The target is the Streptomyces pyrroloquinoline quinone biosynthesis protein PqqD: MNGAPARCWRLRRGVRLGHDPVRRTPVLLHPEGVLLLNETAAAILRVCQDTAGAAEIEDVLAERYDTVDTEEVEAFLAALAARHLLEPVTSAQTSAPGGAGPESGRHCGG

The starting design is a 71-residue minibinder: SNNYYYVVHEFGKDSYKRAESEKEALEVLKKIAKKKGLELSESYDYDDYSVRVFKDKDGNEKRYFIFPVPR

Structure prediction before any mutation:
Amino acid sequence: MNGAPARCWRLRRGVRLGHDPVRRTPVLLHPEGVLLLNETAAAILRVCQDTAGAAEIEDVLAERYDTVDTEEVEAFLAALAARHLLEPVTSAQTSAPGGAGPESGRHCGG
Amino acid sequence: SNNYYYVVHEFGKDSYKRAESEKEALEVLKKIAKKKGLELSESYDYDDYSVRVFKDKDGNEKRYFIFPVPR
Repeated sequence: MNGAPARCWRLRRGVRLGHDPVRRTPVLLHPEGVLLLNETAAAILRVCQDTAGAAEIEDVLAERYDTVDTEEVEAFLAALAARHLLEPVTSAQTSAPGGAGPESGRHCGG
Repeated sequence: SNNYYYVVHEFGKDSYKRAESEKEALEVLKKIAKKKGLELSESYDYDDYSVRVFKDKDGNEKRYFIFPVPR
């Protein structure tokens, strides 16, 4: 049955993206060290710097890849949340009704 | 008081050191390098972290990340 609330994600406080100039690869800096990232992981987490929903993440990935496996993306996000590197944001901000458009159920942001 | 402390982390190691400021973190790293006989090879400064690359006597690279962590 459908009806689960849309989940948004953001990097936890003290976790940030960086670059390893020696390997020329993206990394994740966090309070206990530096995690090496592959290109796909970095693309996902770059969206999560500003609180991101699944739709926003999938849209970014679809620009770069022919297929996007939403279950793999969600599993990746949950795995990072379990490591305390990423956090779910379950109370999505309600957009002000200043515009005429309806609020998207997958919209995240400040 | 401080809203941040600094981490000095050698890439690939399980442990790290803390410092109370960026200046102190760089001093900690200089002492580590002197004790281990490491020579600074490259320095990279980014907006909110830095990387220092050293070479040991055998020419092996060791790199250190220095970055603030909020309390």

The site on the target centres on strands carrying hydrophobic Val27, Leu29, Val34 and Leu36, along with charged Arg16 and Asp20. Its loops contribute Arg13 and Gly14, Pro21 to Arg23, and Pro31 and Glu32.

All structures and binding changes here are computed, and none has been checked by experiment. Each variant makes one or more swaps in the reference, the best binder so far, which is initially the starting design.

Problem 1. How does the F67L variant stack up against the reference on predicted binding?

Solution. Roughly level, so the reference stays. On the binder's fifth strand, Phe67 rests against target Leu29 and His30. Leucine keeps Leu29 and trades His30 for Arg16, while binder His9 gains hydrogen bonds to the target backbone. A smaller hydrophobic side chain appears adequate here.

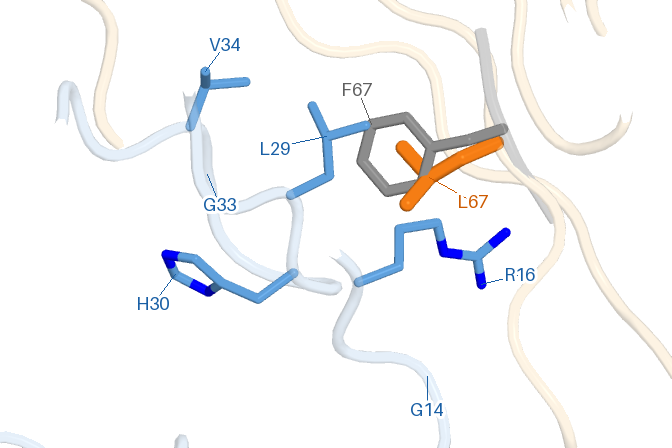
F67L is shown with the old side chain gray, the new one orange and target residues, including Arg16, Leu29 and His30, blue. The close-ups each come from a single predicted structure, whose polar contacts are dashed; some don't hold up in repeat predictions, and the text doesn't count them.

Problem 2. Do D48S, F65Y and P70S together push predicted affinity up or down?

Solution. Far down. In the reference, binder Asp48 hydrogen-bonds through its backbone to target Arg16, Phe65 covers target Asp20, Leu29 and Val34, and Pro70 meets target Arg13 and Gly14. The variant cannot be placed reliably on the target, and no single swap can be blamed.

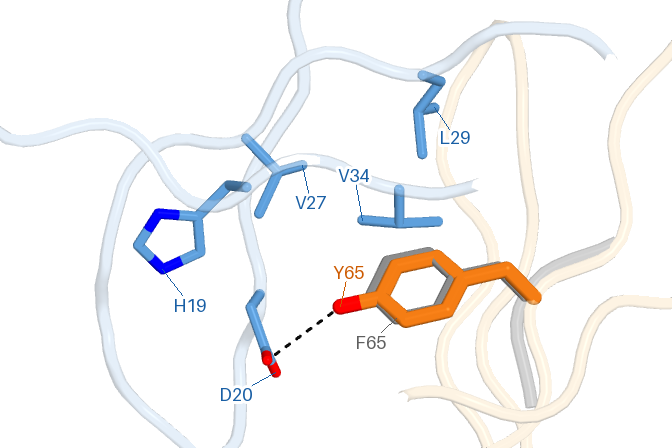
F65Y is shown with target Asp20, Leu29 and Val34.

Problem 3. Is the Y44S variant likely to gain or lose affinity?

Solution. It is predicted to lose affinity. Tyr44, on the binder's third strand, lies against target Pro21. The serine variant's position is uncertain, but aromatic rings stack well on proline, and serine probably offers too little surface.

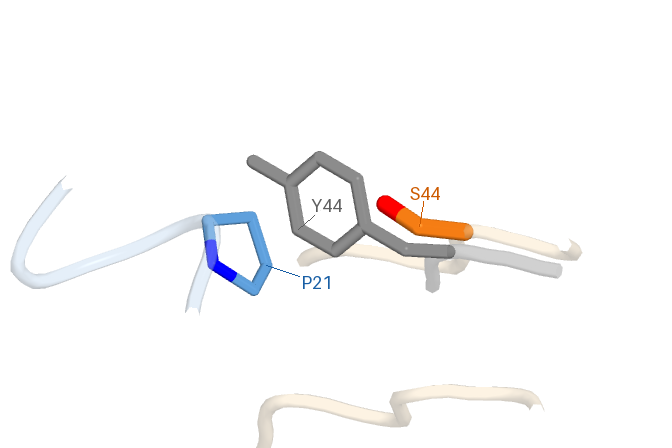
Y44S is shown beside target Pro21.

Problem 4. Is binding expected to be preserved in the Y44M variant?

Solution. No, it is predicted to fall. Again no dependable arrangement of the complex emerges. Since methionine is sizeable and hydrophobic, the result suggests that target Pro21 favors tyrosine's flat ring over mere nonpolar bulk.

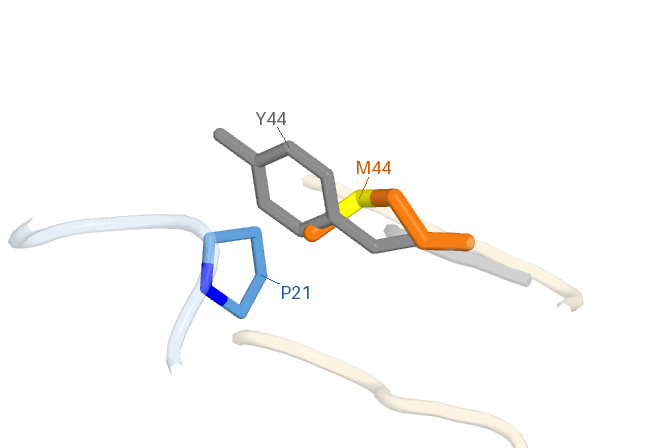
Y44M is shown beside target Pro21.

Problem 5. Say the binder carries Y46S. Gain, loss, or no real change in binding?

Solution. A predicted loss. Binder Tyr46 sits in a loop and only grazes target His19 and Pro21, and the variant yields no trustworthy geometry. Such light contacts do not explain the drop.

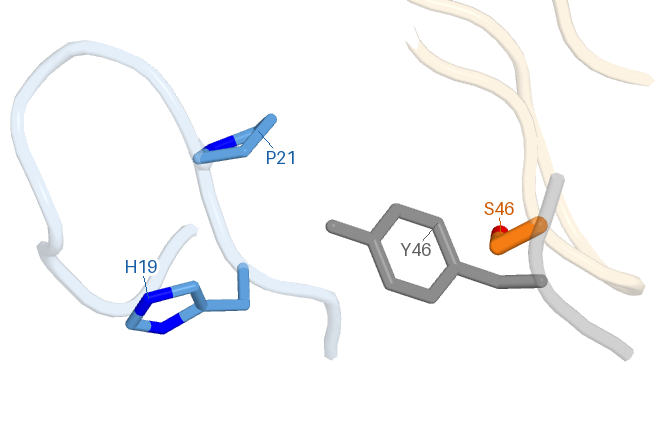
Y46S is shown with target His19 and Pro21.

Problem 6. Does R71P leave predicted affinity intact?

Solution. Yes, and the starting design remains the reference. The binder's terminal arginine only skims target Arg13. With proline there, a backbone hydrogen bond to Arg13 forms, but brings no evident advantage.

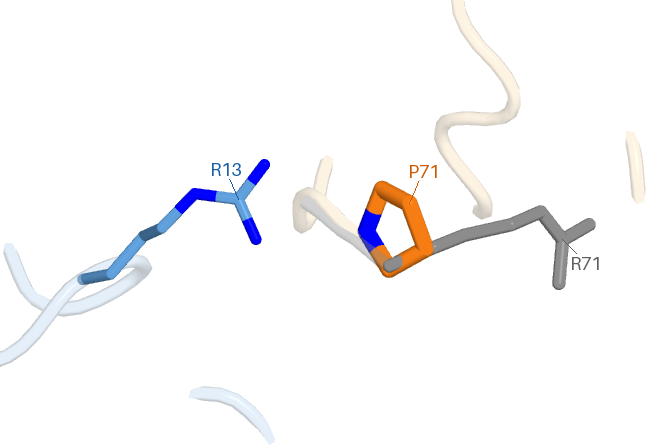
R71P is shown beside target Arg13.

Problem 7. How does the E61P variant compare with the reference on predicted binding?

Solution. It comes out ahead and becomes the reference. On the binder's fifth strand, glutamate and proline alike only brush target Val22, so contacts do not account for the gain. Proline might stiffen the local backbone, though that is conjecture.

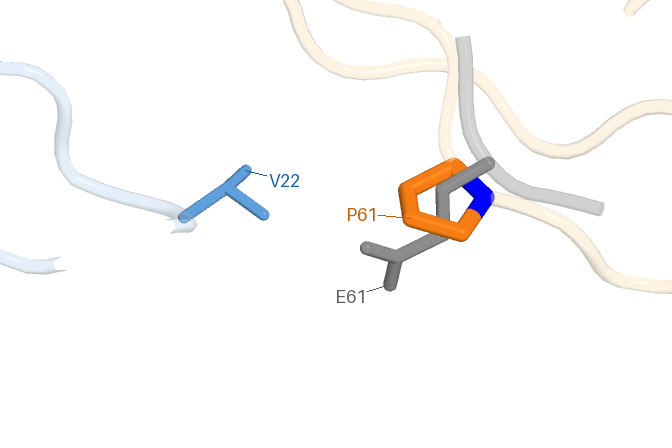
E61P is shown beside target Val22.

Problem 8. Do F65S, F67I and V69L together move predicted affinity up or down?

Solution. Sharply down, so the swaps are dropped. In the reference, these fifth-strand residues cover much of the site: Phe65 meets target Asp20, Leu29 and Val34, Phe67 meets target Arg16, Leu29 and His30, and Val69 meets target Pro31. The variant has no reliable placement. Removing both rings from around Leu29 is a plausible cause, but the swaps are not tested separately.

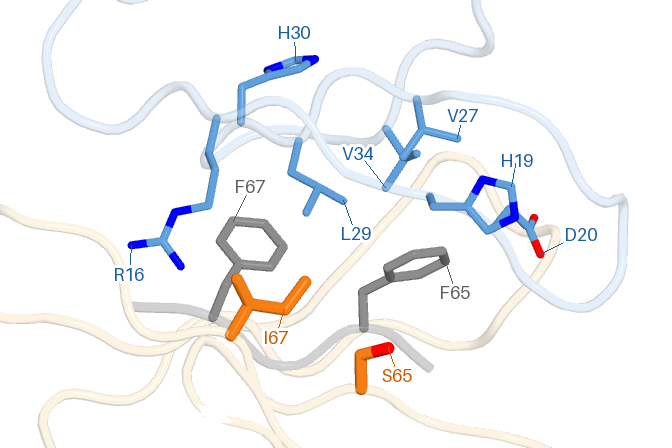
F67I and F65S are shown with target Arg16, Asp20, Leu29, His30 and Val34.

Problem 9. Is the F67Y variant likely to gain or lose affinity?

Solution. It is predicted to gain, and F67Y joins E61P in the reference. Tyrosine keeps the ring's contacts with target Arg16, Leu29 and His30 and adds hydrogen bonds to the backbone of His30 and Gly33. The added hydroxyl probably anchors a ring that already fits. Elsewhere, binder Phe65 reaches target Val27, while binder Phe11 and Pro68 lose their packing against target Leu36 and Arg16, respectively.

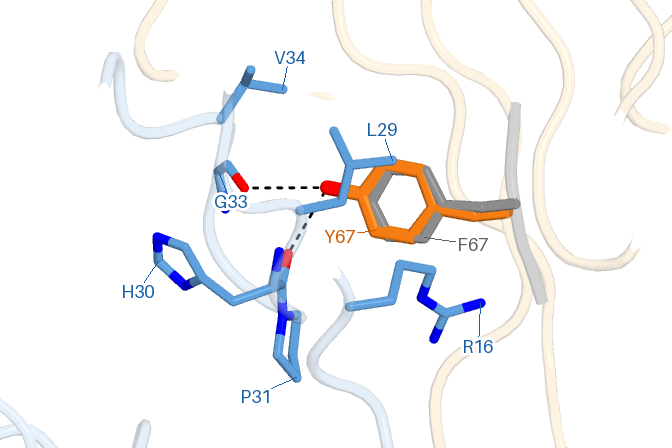
F67Y is shown with target Arg16, Leu29, His30 and Gly33.

Problem 10. Is predicted binding preserved in the variant with F11L, K13E and R63V?

Solution. Preserved and improved, so all three swaps enter the reference. In a binder loop, Leu11 keeps phenylalanine's contacts with target Arg23 and Val34 and adds Asp20 and Leu36. Binder position 13 makes no lasting contact before or after. On the fifth strand, Val63 still touches target Val22, giving up arginine's salt bridge to Asp20 but also removing a positive charge near Arg23. Binder Phe65 gains target His19. Better packing and less repulsion may both help, but neither is isolated.

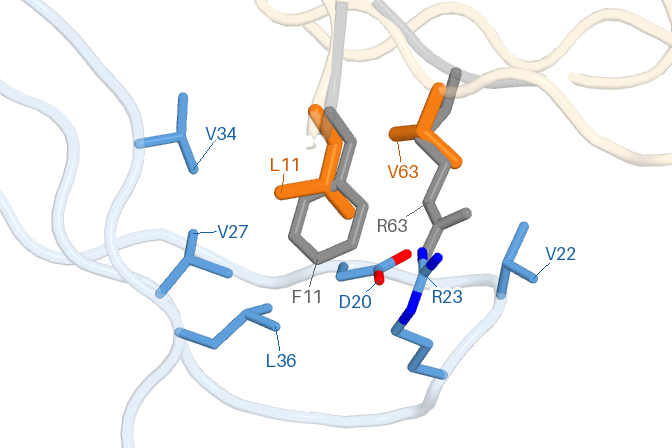
F11L and R63V are shown with target Asp20, Val22, Arg23, Val34 and Leu36.

Problem 11. Suppose Y67E goes into the binder. Gain, loss, or no real change in binding?

Solution. A large predicted loss, so Tyr67 stays. Glutamate forms a salt bridge with target Arg16, as binder Asp48 now does, and still touches Leu29. However, it loses the packing against target His30 and the hydrogen bonds to His30 and Gly33. Charge pairing apparently cannot repay losing the ring and placing a carboxylate beside a hydrophobic surface.

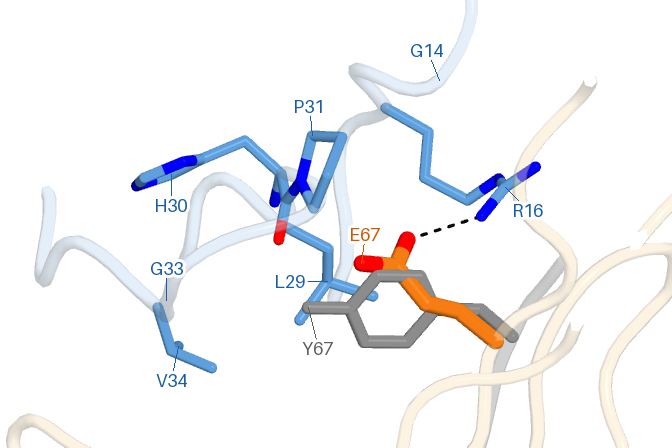
Y67E is shown with target Arg16, Leu29, His30 and Gly33.

Problem 12. Does P68A leave predicted affinity intact?

Solution. Yes, and the reference is unchanged. This fifth-strand position hydrogen-bonds to target Arg16 through its backbone, which alanine does too. Binder His9 loses its contacts with target Pro31 and Glu32 at no apparent cost.

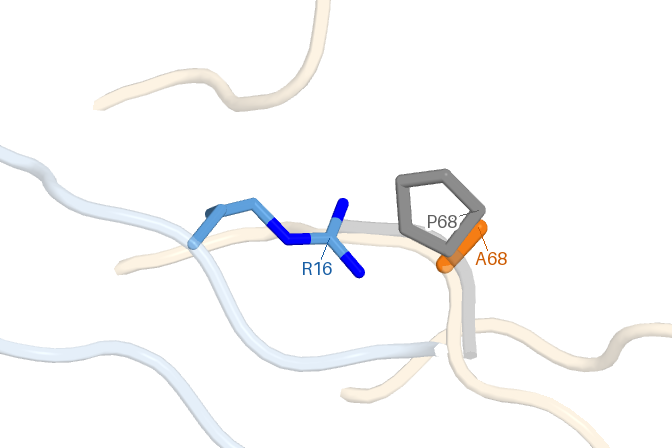
P68A is shown beside target Arg16.

Problem 13. Where does the P68D variant stand against the reference on predicted binding?

Solution. About level, so Pro68 stays. Aspartate keeps the backbone bond and adds a salt bridge to target Arg16, while binder His9 again lets go of target Pro31 and Glu32. The backbone bond, shared by proline, alanine and aspartate, seems to matter more than the side chain.

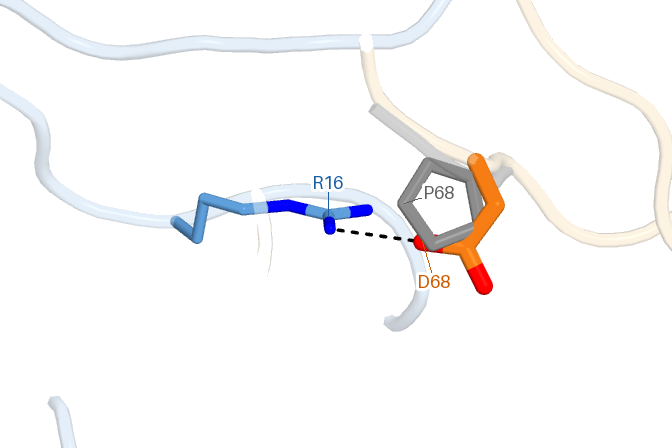
P68D is shown beside target Arg16.

Problem 14. Does H9L push predicted affinity up or down?

Solution. Neither, it seems, and His9 is kept. On the binder's first strand, leucine still lies against target Gly33 and Val34, but loses histidine's contact with Glu32 and its hydrogen bonds to the Pro31 and Gly33 backbone. Other shifts may compensate: binder Tyr67 bonds to target Gly14 instead of Gly33, and binder Asp48 and Arg71 gain polar links to target Arg16 and Arg13, respectively.

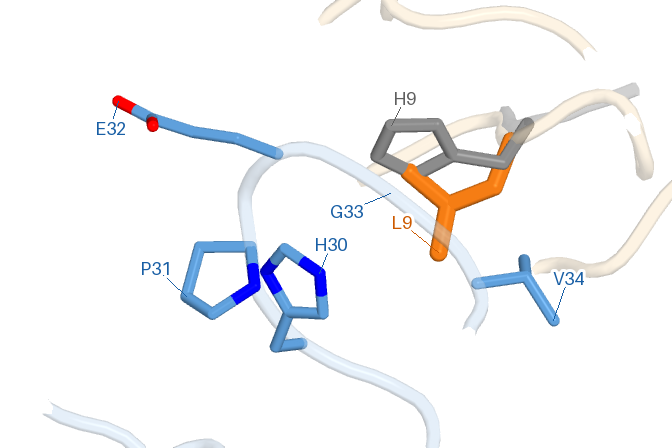
H9L is shown with target Pro31, Glu32, Gly33 and Val34.

Problem 15. Is the P70T variant likely to gain or lose affinity?

Solution. It is expected to lose affinity, so Pro70 stays. This binder loop proline fits against target Arg13 and Gly14. Threonine touches and hydrogen-bonds to Arg13 but leaves Gly14, suggesting that proline's shape or rigidity is worth more than the new bond.

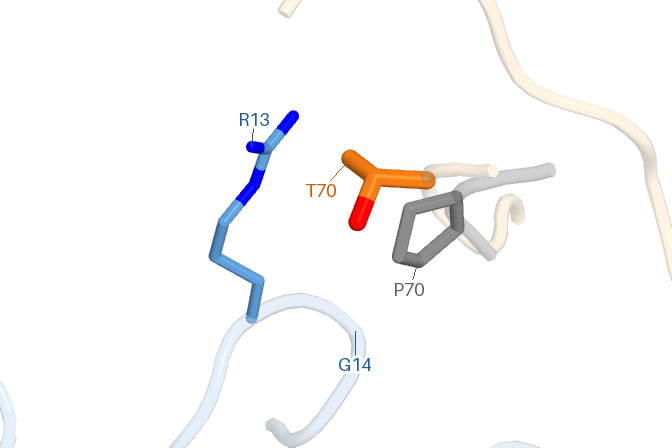
P70T is shown with target Arg13 and Gly14.

Problem 16. Is predicted binding preserved with S21T, S43A and Y64F?

Solution. Yes, essentially, and the reference stands. These binder positions, in a loop, the third strand and the fifth strand, make no persistent target contact before or after, which probably explains the tolerance. Binder His9 loses its bond to target Pro31.

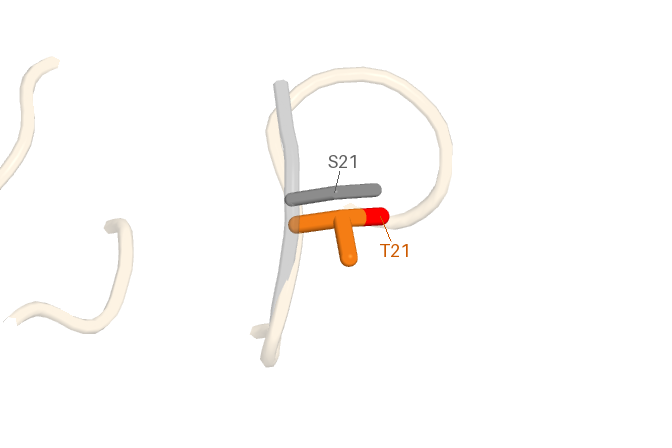
S21T is shown with no target residue near enough to draw.

Problem 17. Say V63S is introduced. Gain, loss, or no real change in binding?

Solution. No real change is predicted, so Val63 remains. Serine exchanges packing against target Val22 for a hydrogen bond to Asp20. Binder Tyr5 and His9 gain bonds to the target backbone at Pro31 and Val34, respectively, His9 leaves Pro31 and Glu32, and binder Tyr67 trades target Arg16 for Val34. These exchanges appear to balance.

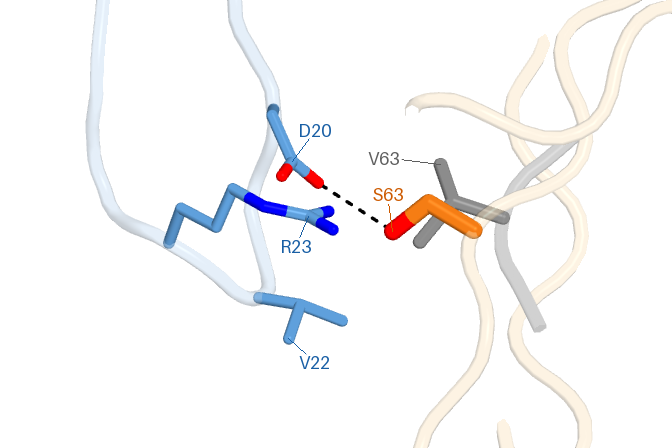
V63S is shown with target Asp20, Val22 and Arg23.

Problem 18. Do Y44L, Y49W and P68L together leave predicted affinity intact?

Solution. No, predicted affinity drops, and the swaps are discarded. Binder Leu44 still meets target Pro21, and Leu68 keeps the backbone bond to target Arg16. In a binder loop, Trp49 adds packing against target Arg16 and His19 to that against Gly18 and Leu29, but loses tyrosine's hydrogen bond to the His19 backbone. Binder Asp48 gains a salt bridge to Arg16, while binder His9 and Leu11 shed contacts. Losing the ring at 44 would fit the earlier results there, but the cause is not isolated.

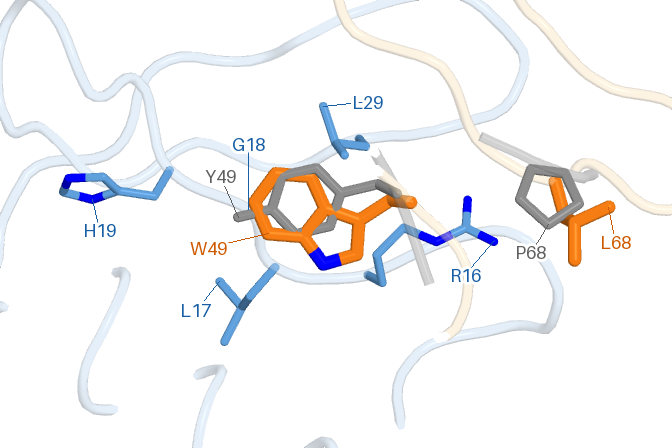
Y49W and P68L are shown with target Arg16, Gly18, His19 and Leu29.

The best design overall carries F11L, K13E, E61P, R63V and F67Y, and is predicted to bind far better than the start, with a confidently modelled interface: SNNYYYVVHELGEDSYKRAESEKEALEVLKKIAKKKGLELSESYDYDDYSVRVFKDKDGNPKVYFIYPVPR

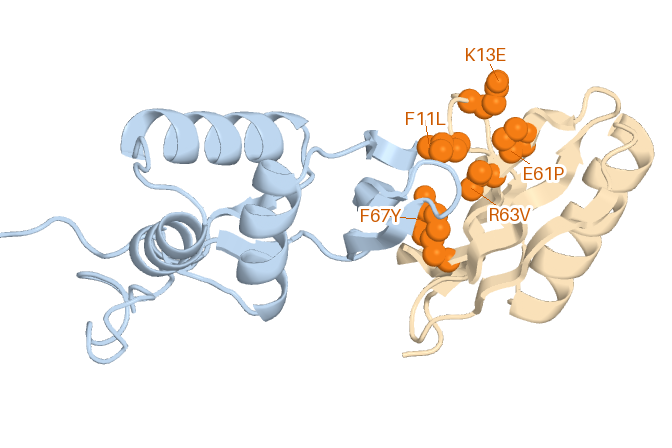
The whole final complex is shown with the target pale blue, the binder pale orange and side chains that differ from the start as orange spheres.

The predictions favor a binder that covers the target's hydrophobic strand surface around Leu29 and Val34 while hydrogen-bonding to the neighbouring backbone. At binder position 67, tyrosine does both and fares best, while phenylalanine and leucine are serviceable. Tyr44 against target Pro21, Pro70 against target Arg13 and Gly14, and the more peripheral Tyr46 and Pro61 are each favored by single swaps. Binder Leu11, Tyr49, Phe65 and Val69 also carry the interface, though the support for them comes only from combined swaps.

There is more freedom at binder position 68, which binds through its backbone, at 9, which accepts histidine or leucine, and at 63, which accepts valine or serine. The predictions argue against glutamate at 67, against removing the ring at 44, and against giving up the close fit at 67 or 70 for a salt bridge or hydrogen bond to the target's arginines.